Following a Designed Minibinder Against a MarR Family Regulator, Substitution by Substitution

The target is a MarR family transcriptional regulator from Nonomuraea phyllanthi, shown here as a sequence that may be one domain of the protein.

Target: MVLNSLAAAEAAGLNATDYHALNLLDLTGPLTSGELAVRAGLTTGATTRLIDRLERGGHARRVPDPADRRKVMVESAGTPEGLIAAARNA

Starting binder: SSESVEALFITLLRLIDSALDRTDDDDIADELYDLAADVKENGRGDRRKLRKYAKRYSRIIEKMAKKNR

Co-folded model of the target and the binder:
């Protein structure tokens, strides 16, 4: 689980596009940057900046693609606090 | 949580609408309309179904991308 609302995302420094991309990653599991761009309807450059914002905030991370280690996947990470809270309170 | 499931539902419908704006292929549009109807009818509050619908969305987007190239 990641962010529960757009208001919470904005309080964490994420815009609406960031929020929906993060939800997309929750829905699909890991995606390459190119897959994320196409599915979110973003340019390559906008996608790179979005991934950087999500990583900086601890919401996503880049991981190697297990099928092709030259490719990089992006996956939802959640915040450490969010993961602990969800495990405890859920 | 139940709040995050609602967020996923909203996001998926938004993504489908955005894809409809980007395609001029009648078959792709029909698939997206059918998916949106299923999501609206059956997806609210059901994380498992929403994830299955997202896989269907991804397959449609792959088709759309291939037809553009």
């Amino acid at each position: 689980m990641v962010l529960n609302s757009l208001a919470a995302a904005e309080a964490a420094g994420l815009n609406a596009t960031d929020y929906h991309a993060l939800n997309l990653l929750d829905l699909t599991g890991p995606l390459t940057s190119g897959e994320l761009a196409v599915r979110a309807g973003l340019t390559t450059g906008a996608t790179t900046r979005l991934i950087d914002r999500l990583e900086r905030g601890g919401h996503a991370r880049r991981v190697p693609d297990p099928a092709d280690r030259r490719k990089v996947m992006v996956e939802s990470a959640g915040t450490p606090e969010g993961l602990i809270a969800a495990a405890r309170n859920a | 949580s139940s709040e995050s499931v609602e967020a996923l539902f909203i996001t998926l419908l938004r993504l489908i609408d955005s894809a409809l704006d980007r395609t001029d292929d009648d078959d792709i549009a029909d698939e997206l309309y059918d998916l949106a109807a299923d999501v609206k009818e059956n997806g609210r509050g059901d994380r498992r179904k929403l994830r299955k619908y997202a896989k269907r969305y991804s397959r449609i987007i792959e088709k759309m991308a291939k037809k553009n190239r």

Every structure and every gain, loss or tie described below is a computer's estimate, not a laboratory measurement.

The first mutant carried three substitutions: p.Glu3Ala and p.Thr11Ser in the binder's first helix, and p.Arg69Gln in its C-terminal tail. Glu3 only grazed the target's Asn4, Thr11 hydrogen-bonded to and packed against the target's His20 and Asn23, and Arg69 had no steady contact. The triple mutant was predicted to be a better binder than the starting design, so all three changes were carried forward. Ser11 kept both hydrogen bonds, while the binder shifted so that its Tyr57 packed on the target's Leu24 and its Arg22 on Gly41. Binder Arg51 lost a hydrogen bond to the backbone of Asp26. Removing Glu3's negative charge near Asp26 may have helped, but the three effects cannot be separated.

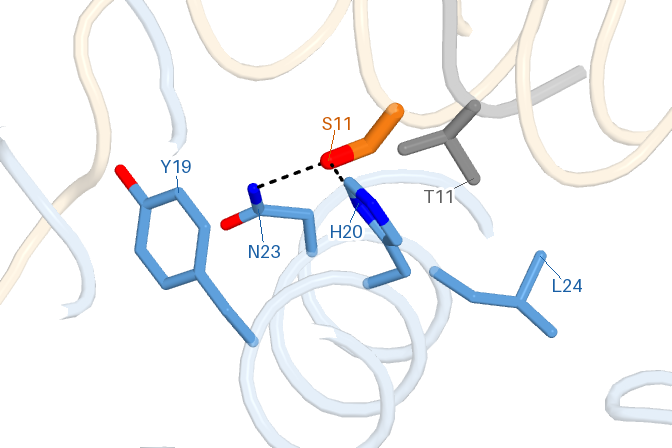
Close-up of p.Thr11Ser near target residues Tyr19, His20, Asn23 and Leu24, with the old side chain in gray, the new one in orange and the target's residues in blue. Dashes in these pictures mark polar contacts in a single prediction; some don't hold up in repeat predictions, and the text doesn't count them.

Next came p.Ser1Thr, at the N-terminal tip, with p.Ala54His in the third helix. Ser1 brushed the target's Gly78, and Ala54 packed on the target's Leu27. This mutant was predicted to engage the target far less strongly than the incumbent did, and neither change was kept. The model gave no trustworthy placement, so there are no new contacts to read. Histidine is larger and more polar than alanine, a plausible poor match for the space beside Leu27.

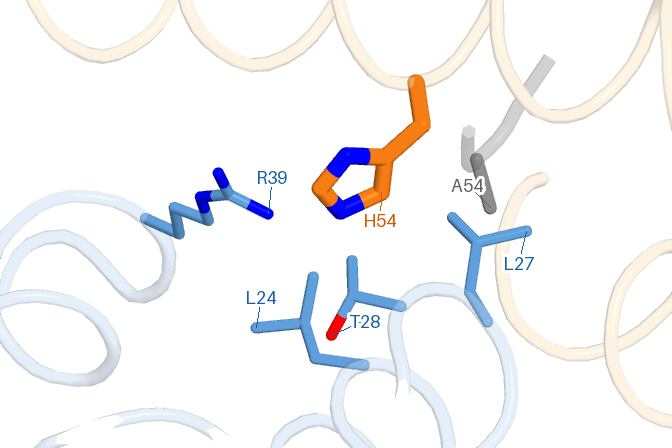
Close-up of p.Ala54His, with target residues Leu24, Leu27, Thr28 and Arg39.

Two first-helix positions changed together in the following mutant: p.Ala3Phe and p.Ser11Asn. Ala3 lightly touched the target's Asn23 and Asp26, while Ser11 hydrogen-bonded to His20 and Asn23. With this pair introduced, the prediction was much looser binding, and the incumbent stood. Yet Phe3 packed on Tyr19, Leu22, Asn23 and Asp26, and Asn11 kept the old hydrogen bonds and added one to the backbone of His20. Elsewhere, Leu8 stopped packing on Asn23, Arg22 on Gly41 and Tyr57 on Leu24. Those losses may matter, but the contact list alone does not explain so large a drop.

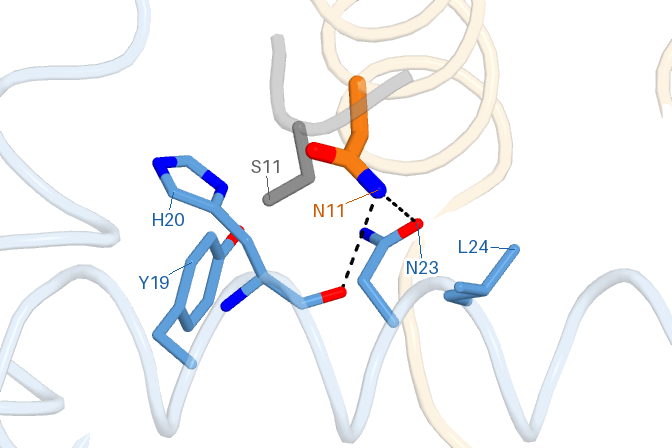
Close-up of p.Ser11Asn, with target residues Tyr19, His20, Asn23 and Leu24.

Another mutant paired p.Ile10Leu in the first helix with p.Arg51Phe in the third. Ile10 merely grazed the target's Ser5, and Arg51 lay against Leu27. As a variant of the incumbent, this was predicted to be a much weaker binder of the target, and it was set aside. No reliable pose emerged. Phe51 gives up a positive charge in a neighborhood that includes the target's acidic Asp26, which may have contributed.

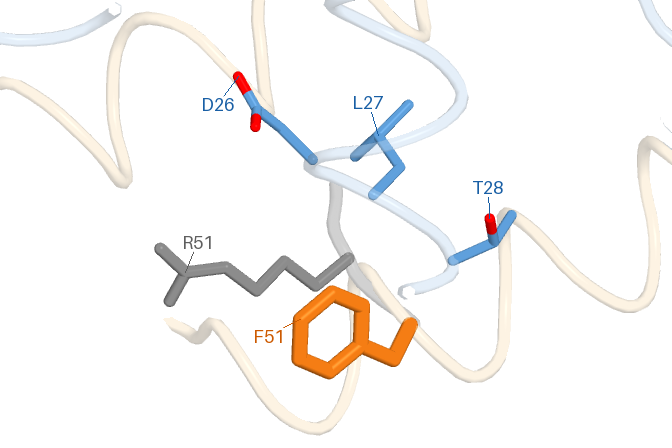
Close-up of p.Arg51Phe, with target residues Asp26, Leu27 and Thr28.

Then p.Leu8Ile, p.Leu50Phe and p.Tyr57Arg were combined. Leu8, in the first helix, packed on the target's Asn23, Asp26 and Leu27. In the third helix, Leu50 skimmed Leu27, while Tyr57 packed on Leu24 and used its side chain to hydrogen-bond to the backbone of Arg39. Set against the incumbent, the triple mutant's predicted affinity came out far behind, and nothing was carried forward. The modelled complex was too uncertain to show what replaced the old contacts. One likely problem is Arg57, whose positive charge would sit near that of the target's Arg39.

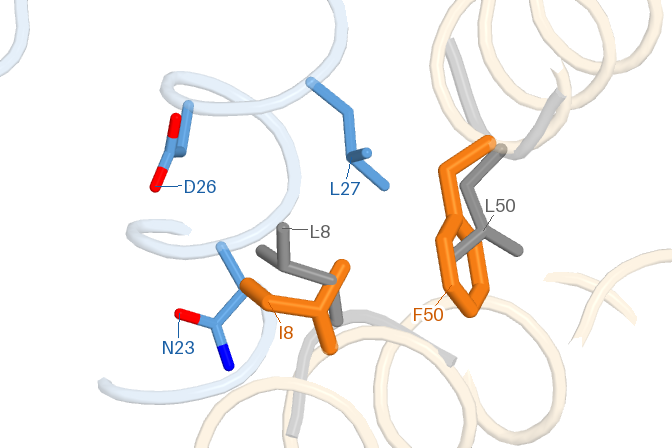
Close-up of p.Leu8Ile and p.Leu50Phe, with the variant laid onto the earlier design's pose and target residues Asn23, Asp26 and Leu27 shown.

The next mutant joined p.Ala3Tyr and p.Glu6Leu in the first helix to p.Ala54His in the third. Ala3 lightly touched the target's Asn23 and Asp26, Glu6 brushed Leu3, and Ala54 packed on Leu27. Predicted engagement of the target waned sharply, leaving the incumbent in place. Once more the model could not commit to a binding arrangement. Two small alanines had become bulky rings, so crowding is a reasonable suspicion, though the trio does not reveal which change did the harm.

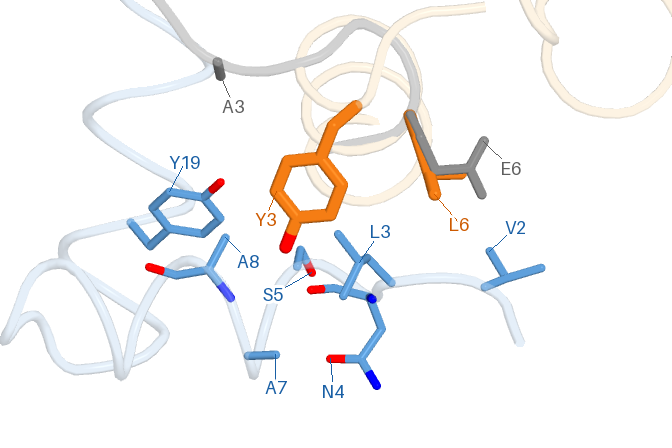
Close-up of p.Ala3Tyr and p.Glu6Leu, with the variant laid onto the earlier design's pose and target residues Val2, Leu3, Asn4, Ser5, Ala7, Ala8 and Tyr19 shown.

Leu8 came up again in a mutant with p.Leu8Phe and p.Arg51Lys. Leu8 packed on the target's Asn23, Asp26 and Leu27, the last of which Arg51 also covered from the third helix. The pair was predicted to be a far poorer binder than the incumbent, and it was dropped. Its placement was not dependable enough to describe new contacts. Lysine preserves the positive charge at position 51, so charge loss cannot be the reason there; the larger aromatic ring at position 8 may have fitted poorly.

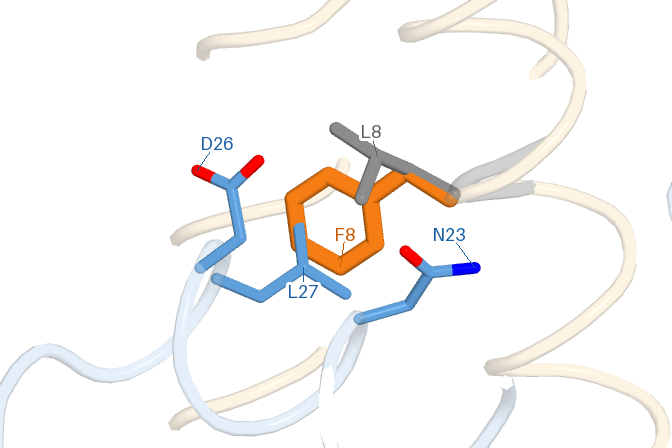
Close-up of p.Leu8Phe, with the variant laid onto the earlier design's pose and target residues Asn23, Asp26 and Leu27 shown.

The following mutant introduced two aromatics, p.Leu12Tyr in the first helix and p.Leu50Trp in the third. Both leucines only grazed the target's Leu27. The variant was predicted to engage the target far less strongly than the incumbent did, and neither substitution was kept. Tyr12 gained packing and hydrogen bonds with His20 and Asn23, while Trp50 made only light contact with Asn23 and Leu27. The whole binder shifted, however: Leu8 no longer packed on Asp26 or Leu27, and Ser11 lost its hydrogen bond to His20. The new contacts may have come at the expense of established ones.

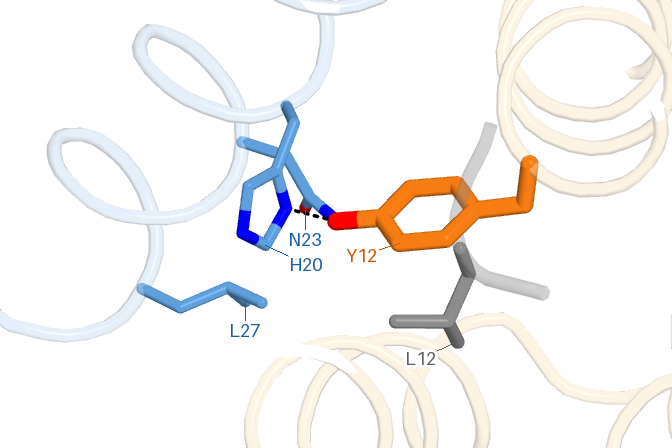
Close-up of p.Leu12Tyr, with target residues His20, Asn23 and Leu27.

Position 3 returned in a mutant pairing p.Ala3Phe with p.Ala7Glu, both in the first helix. Ala3 lightly touched the target's Asn23 and Asp26, and Ala7 packed on Tyr19. With these two introduced, the prediction was looser binding, a clear setback, and the incumbent held. Phe3 packed on Tyr19, Leu22, Asn23 and Asp26, with its backbone hydrogen-bonding to Asp26. Glu7 packed on Ser5 and hydrogen-bonded to Tyr19, but Ser11 lost its hydrogen bond to Asn23. Glu7 also adds negative charge to a helix facing Asp26, a possible cost.

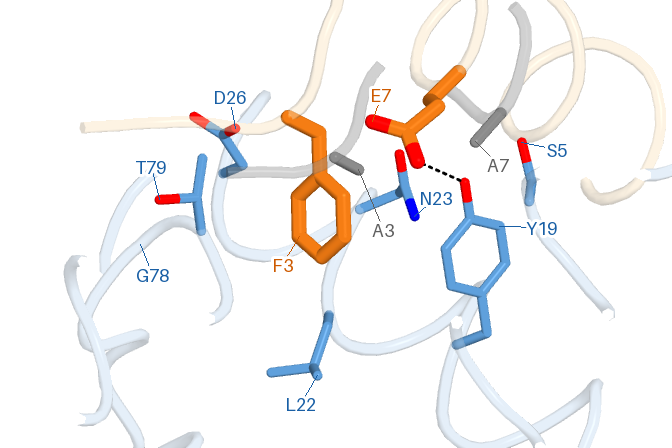
Close-up of p.Ala3Phe and p.Ala7Glu, with target residues Ser5, Tyr19, Leu22, Asn23, Asp26, Gly78 and Thr79.

Then came p.Ser4Arg in the first helix, with p.Tyr57Phe and p.Glu62Asp in the third. Ser4 had no steady contact. Tyr57 packed on the target's Leu24 and hydrogen-bonded to the backbone of Arg39, while Glu62 formed a salt bridge with Arg39 but lay near the like-charged Glu35. As a variant of the incumbent, this was predicted to be a stronger binder of the target, and all three substitutions were carried forward. Arg4 formed a salt bridge with Asp26 and a hydrogen bond to Asn23. Phe57 lost the hydroxyl and its hydrogen bond but packed on Leu24 and Arg39, and Asp62 kept the salt bridge. The new pairing of opposite charges at Arg4 is a likely contributor, though not an isolated one.

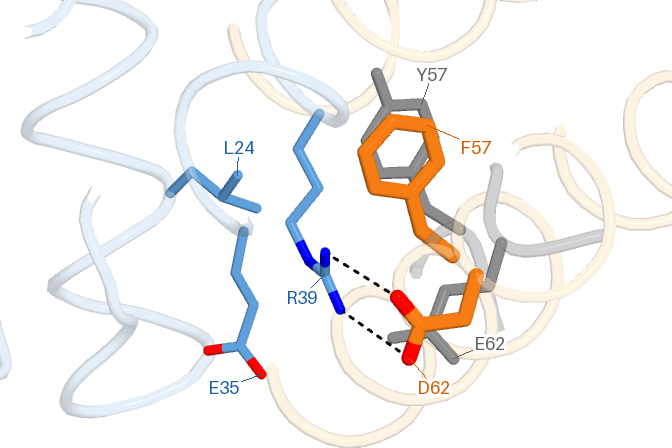
Close-up of p.Tyr57Phe and p.Glu62Asp, with target residues Leu24, Glu35 and Arg39.

Two third-helix changes followed, p.Lys55Asn and p.Ile61Met. Lys55 had no steady contact, and Ile61 packed on the target's Val38 and Arg39. Set against the incumbent, the double mutant's predicted affinity came out ahead, and both substitutions were retained. Asn55 just reached Thr28, and Met61 covered the same two residues as Ile61 had. Elsewhere, Arg4 packed on Val2 and hydrogen-bonded to the backbone of Leu3, and Ala7 packed on Asn4, while Arg51 no longer packed on Leu27. Methionine's flexible, greasy side chain evidently suits this patch in the model, but the gain belongs to the pair.

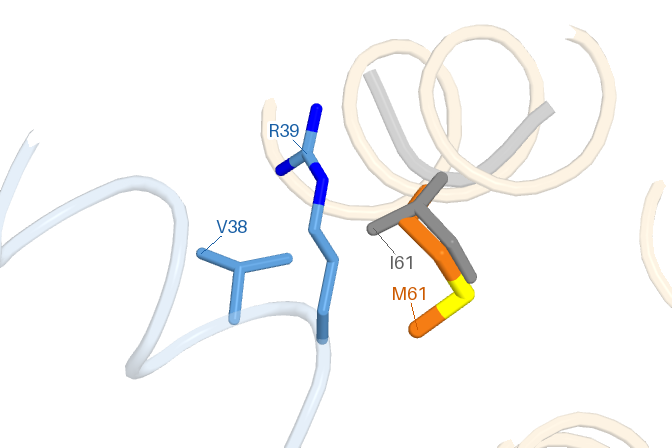
Close-up of p.Ile61Met, with target residues Val38 and Arg39.

The next mutant held p.Ala3Gln and p.Arg14Lys, both in the first helix. Ala3 now packed on the target's Asn4, and Arg14 on His20. Predicted engagement of the target persisted essentially unchanged, so the incumbent stayed as it was. Gln3 still packed on Asn4 and Lys14 on His20. Lysine also keeps arginine's positive charge, which fits with the lack of change.

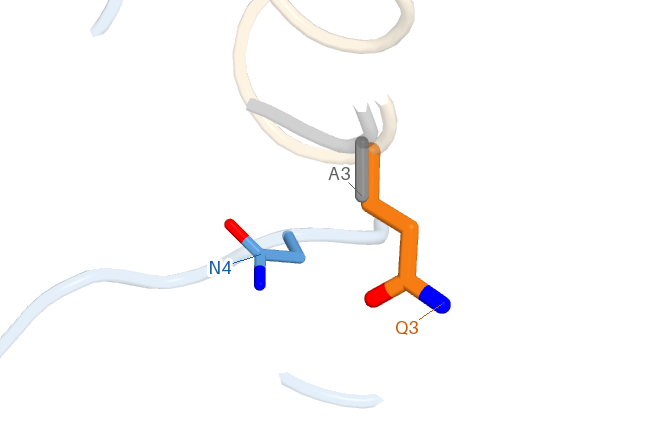
Close-up of p.Ala3Gln, with target residue Asn4.

Three large aromatics came next: p.Leu8Trp and p.Leu15Tyr in the first helix, and p.Phe57Trp in the third. Leu8 packed on the target's Asn23, Asp26 and Leu27, Leu15 on His20 and Leu24, and Phe57 on Leu24 and Arg39. The mutant was predicted to be a far poorer binder than the incumbent, and none of the three was adopted. The model offered no firm pose. All three replacements are bulkier than the originals, so overcrowding is a sensible guess.

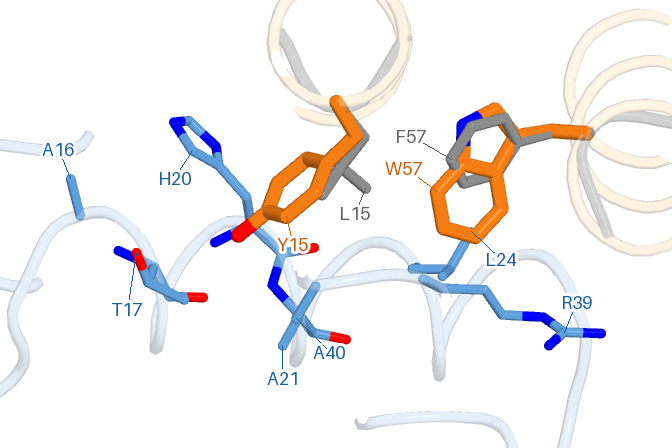
Close-up of p.Leu15Tyr and p.Phe57Trp, with the variant laid onto the earlier design's pose and target residues Ala16, Thr17, His20, Ala21, Leu24, Arg39 and Ala40 shown.

Another mutant combined p.Leu8Tyr with p.Ala65Val, near the end of the third helix. Leu8 packed on the target's Asn23, Asp26 and Leu27, and Ala65 on Val38. The variant was predicted to engage the target much less strongly than the incumbent did, and the design did not change. Its binding mode could not be assigned with confidence. Tyrosine brings both bulk and a polar hydroxyl to a spot where leucine had packed, a likely but unproven source of trouble.

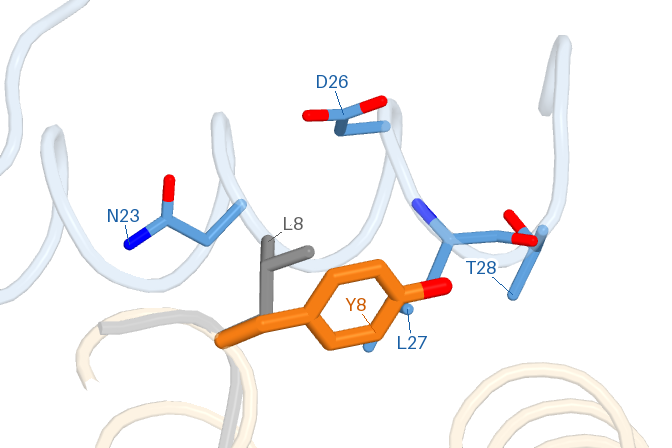
Close-up of p.Leu8Tyr, with the variant laid onto the earlier design's pose and target residues Asn23, Asp26, Leu27 and Thr28 shown.

The following pair was p.Arg4Met and p.Ala54Val. Arg4 packed on the target's Val2, hydrogen-bonded to Asn23 and the backbone of Leu3, and formed a salt bridge with Asp26; Ala54 packed on Leu27. With both introduced, the prediction was much looser binding, and Arg4 and Ala54 remained. The modelled interface was unreliable. Methionine has no charge with which to pair with Asp26, which probably hurt, although Val54 may share the blame.

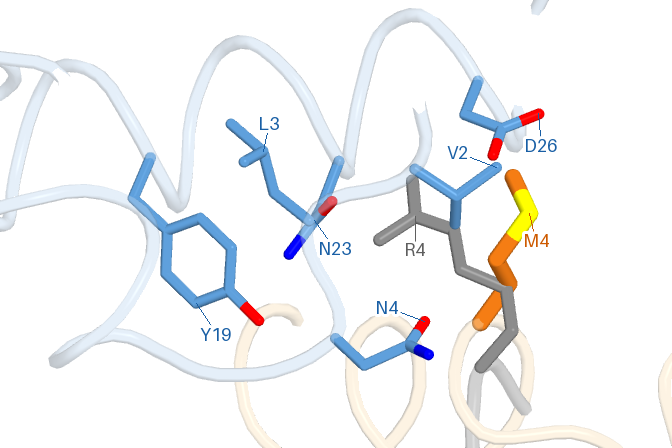
Close-up of p.Arg4Met, with the variant laid onto the earlier design's pose and target residues Val2, Leu3, Asn4, Tyr19, Asn23 and Asp26 shown.

Next were three trims: p.Ala7Gly in the first helix, with p.Arg51Lys and p.Met61Ala in the third. Ala7 packed on the target's Asn4, Arg51 grazed Leu27, and Met61 packed on Val38 and Arg39. As a variant of the incumbent, this was predicted to be a much weaker binder of the target, and it was rejected. Gly7's backbone hydrogen-bonded to Asn23, Lys51 brushed Asp26 and Leu27, and Ala61 merely grazed Arg39. The binder shifted, and Arg4 lost its contacts with Val2 and Leu3. Ala61's shorter side chain covers less greasy surface, a plausible part of the loss.

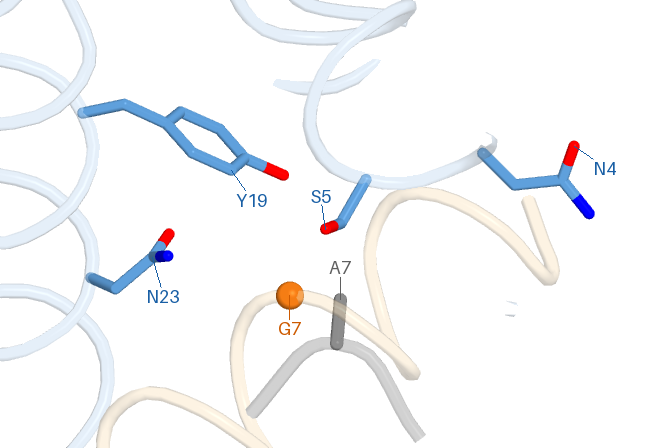
Close-up of p.Ala7Gly, with target residues Asn4, Ser5, Tyr19 and Asn23.

Then p.Leu8Ile and p.Leu15Lys in the first helix were joined by p.Ala54Arg in the third. Leu8 packed on the target's Asn23, Asp26 and Leu27, Leu15 on His20 and Leu24, and Ala54 on Leu27. Set against the incumbent, the mutant's predicted affinity came out far behind, and the incumbent survived intact. No settled pose was available to compare. Two positive charges had replaced nonpolar side chains beside leucines, an unfavorable exchange in general.

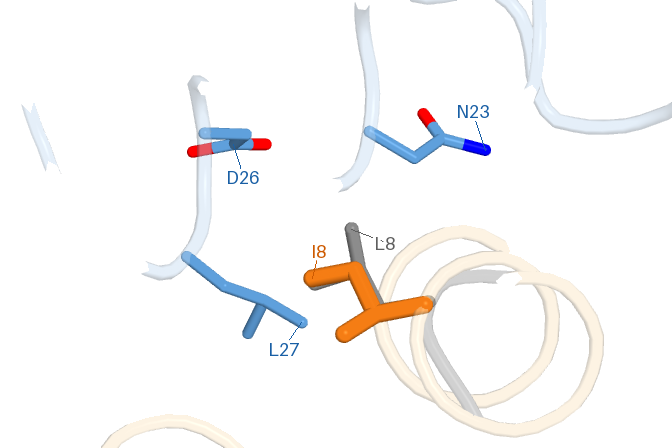
Close-up of p.Leu8Ile, with the variant laid onto the earlier design's pose and target residues Asn23, Asp26 and Leu27 shown.

The next mutant combined p.Ala7Gly with p.Leu50Lys and p.Ala65Leu in the third helix. Ala7 packed on the target's Asn4, Leu50 touched Leu27 lightly, and Ala65 packed on Val38. Predicted engagement of the target waned severely, and all three were discarded. The model was unsure where the binder belonged. Lys50 put a charge where a nonpolar side chain had been near Leu27, one possible cause among three.

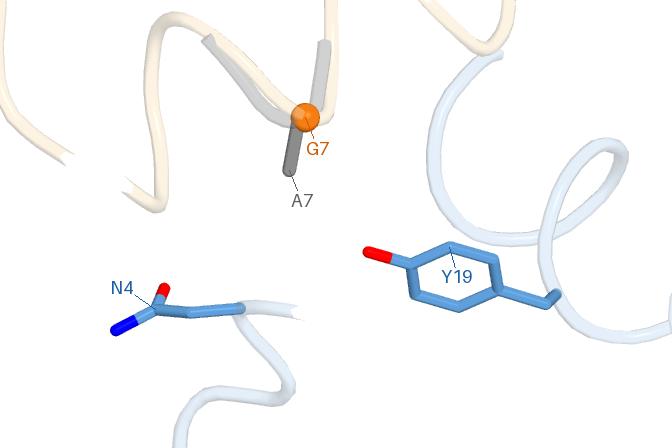
Close-up of p.Ala7Gly, with the variant laid onto the earlier design's pose and target residues Asn4 and Tyr19 shown.

A further mutant carried p.Ala3Val and p.Arg4Lys in the first helix, plus p.Ala54Leu in the third. Ala3 packed on the target's Asn4, and Ala54 on Leu27. Arg4 packed on Val2, hydrogen-bonded to Asn23 and the backbone of Leu3, and paired with Asp26. This was predicted to be a far poorer binder than the incumbent, which again stayed put. No convincing complex was produced. Since Lys4 keeps the positive charge, a missing charge is not the explanation; the added bulk at positions 3 and 54 may be.

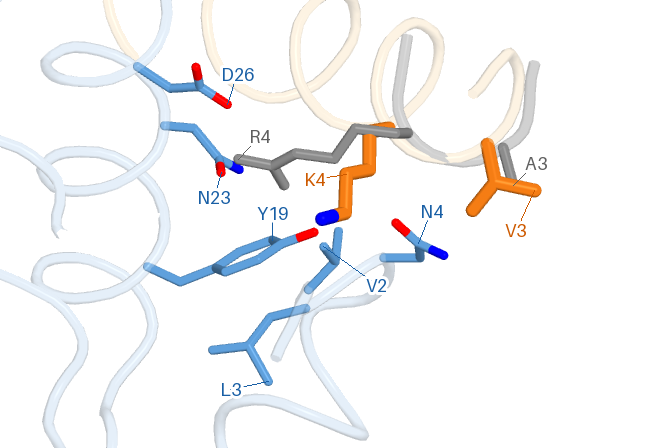
Close-up of p.Arg4Lys and p.Ala3Val, with the variant laid onto the earlier design's pose and target residues Val2, Leu3, Asn4, Tyr19, Asn23 and Asp26 shown.

That was the last trial. The best design overall was the one completed by p.Lys55Asn and p.Ile61Met, on top of p.Glu3Ala, p.Thr11Ser, p.Arg69Gln, p.Ser4Arg, p.Tyr57Phe and p.Glu62Asp. It was predicted to bind far better than the starting design.

Final binder: SSARVEALFISLLRLIDSALDRTDDDDIADELYDLAADVKENGRGDRRKLRKYANRFSRIMDKMAKKNQ

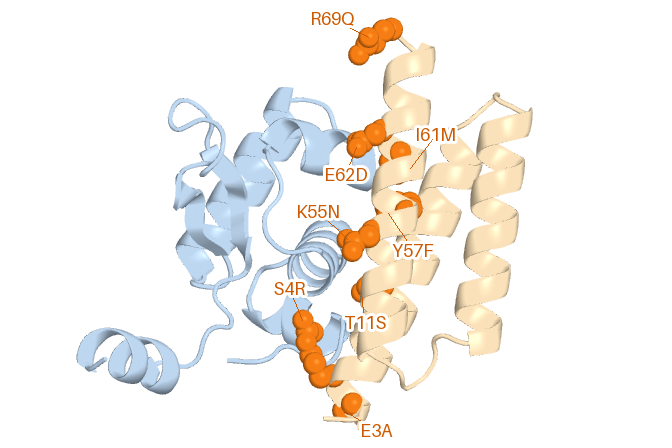
The whole final complex, with the target in pale blue, the binder in pale orange and the side chains that differ from the start as orange spheres.

What does this target want from a binder? Every mutant changed at least two residues, so these lessons are what the predictions favor, not verdicts on single substitutions.

On the first helix, they favor leucine at position 8, against the target's Asn23, Asp26 and Leu27. Isoleucine, phenylalanine, tryptophan and tyrosine all appeared there only in losing combinations. Leucine at 15, facing His20 and Leu24, also looks worth keeping, since tyrosine and lysine fared no better in company. Serine at 11 supplies compact hydrogen bonding to His20 and Asn23. Arginine at 4 offers a charge partner for Asp26 and reaches Asn23 and the Leu3 backbone; methionine and lysine there both came in losing groups. Position 3 seems to suit alanine, with glutamine tolerated, while phenylalanine, tyrosine and valine featured only in losers. Alanine is also the safer choice at 7, and a positive side chain at 14 can rest on His20.

On the third helix, small alanines at 54 and 65 look preferable beside Leu27 and Val38, as every larger replacement belonged to a losing set. Phenylalanine at 57 and methionine at 61 cover Leu24, Val38 and Arg39 with nonpolar surface. An acidic residue at 62 pairs with Arg39, and Arg47, never varied, pairs with Asp26.

The things to avoid are bulk at the small positions, charge in place of the packing leucines, and positive charge at 57 beside Arg39. A new contact is not enough either: several mutants gained some and were still predicted to bind less well.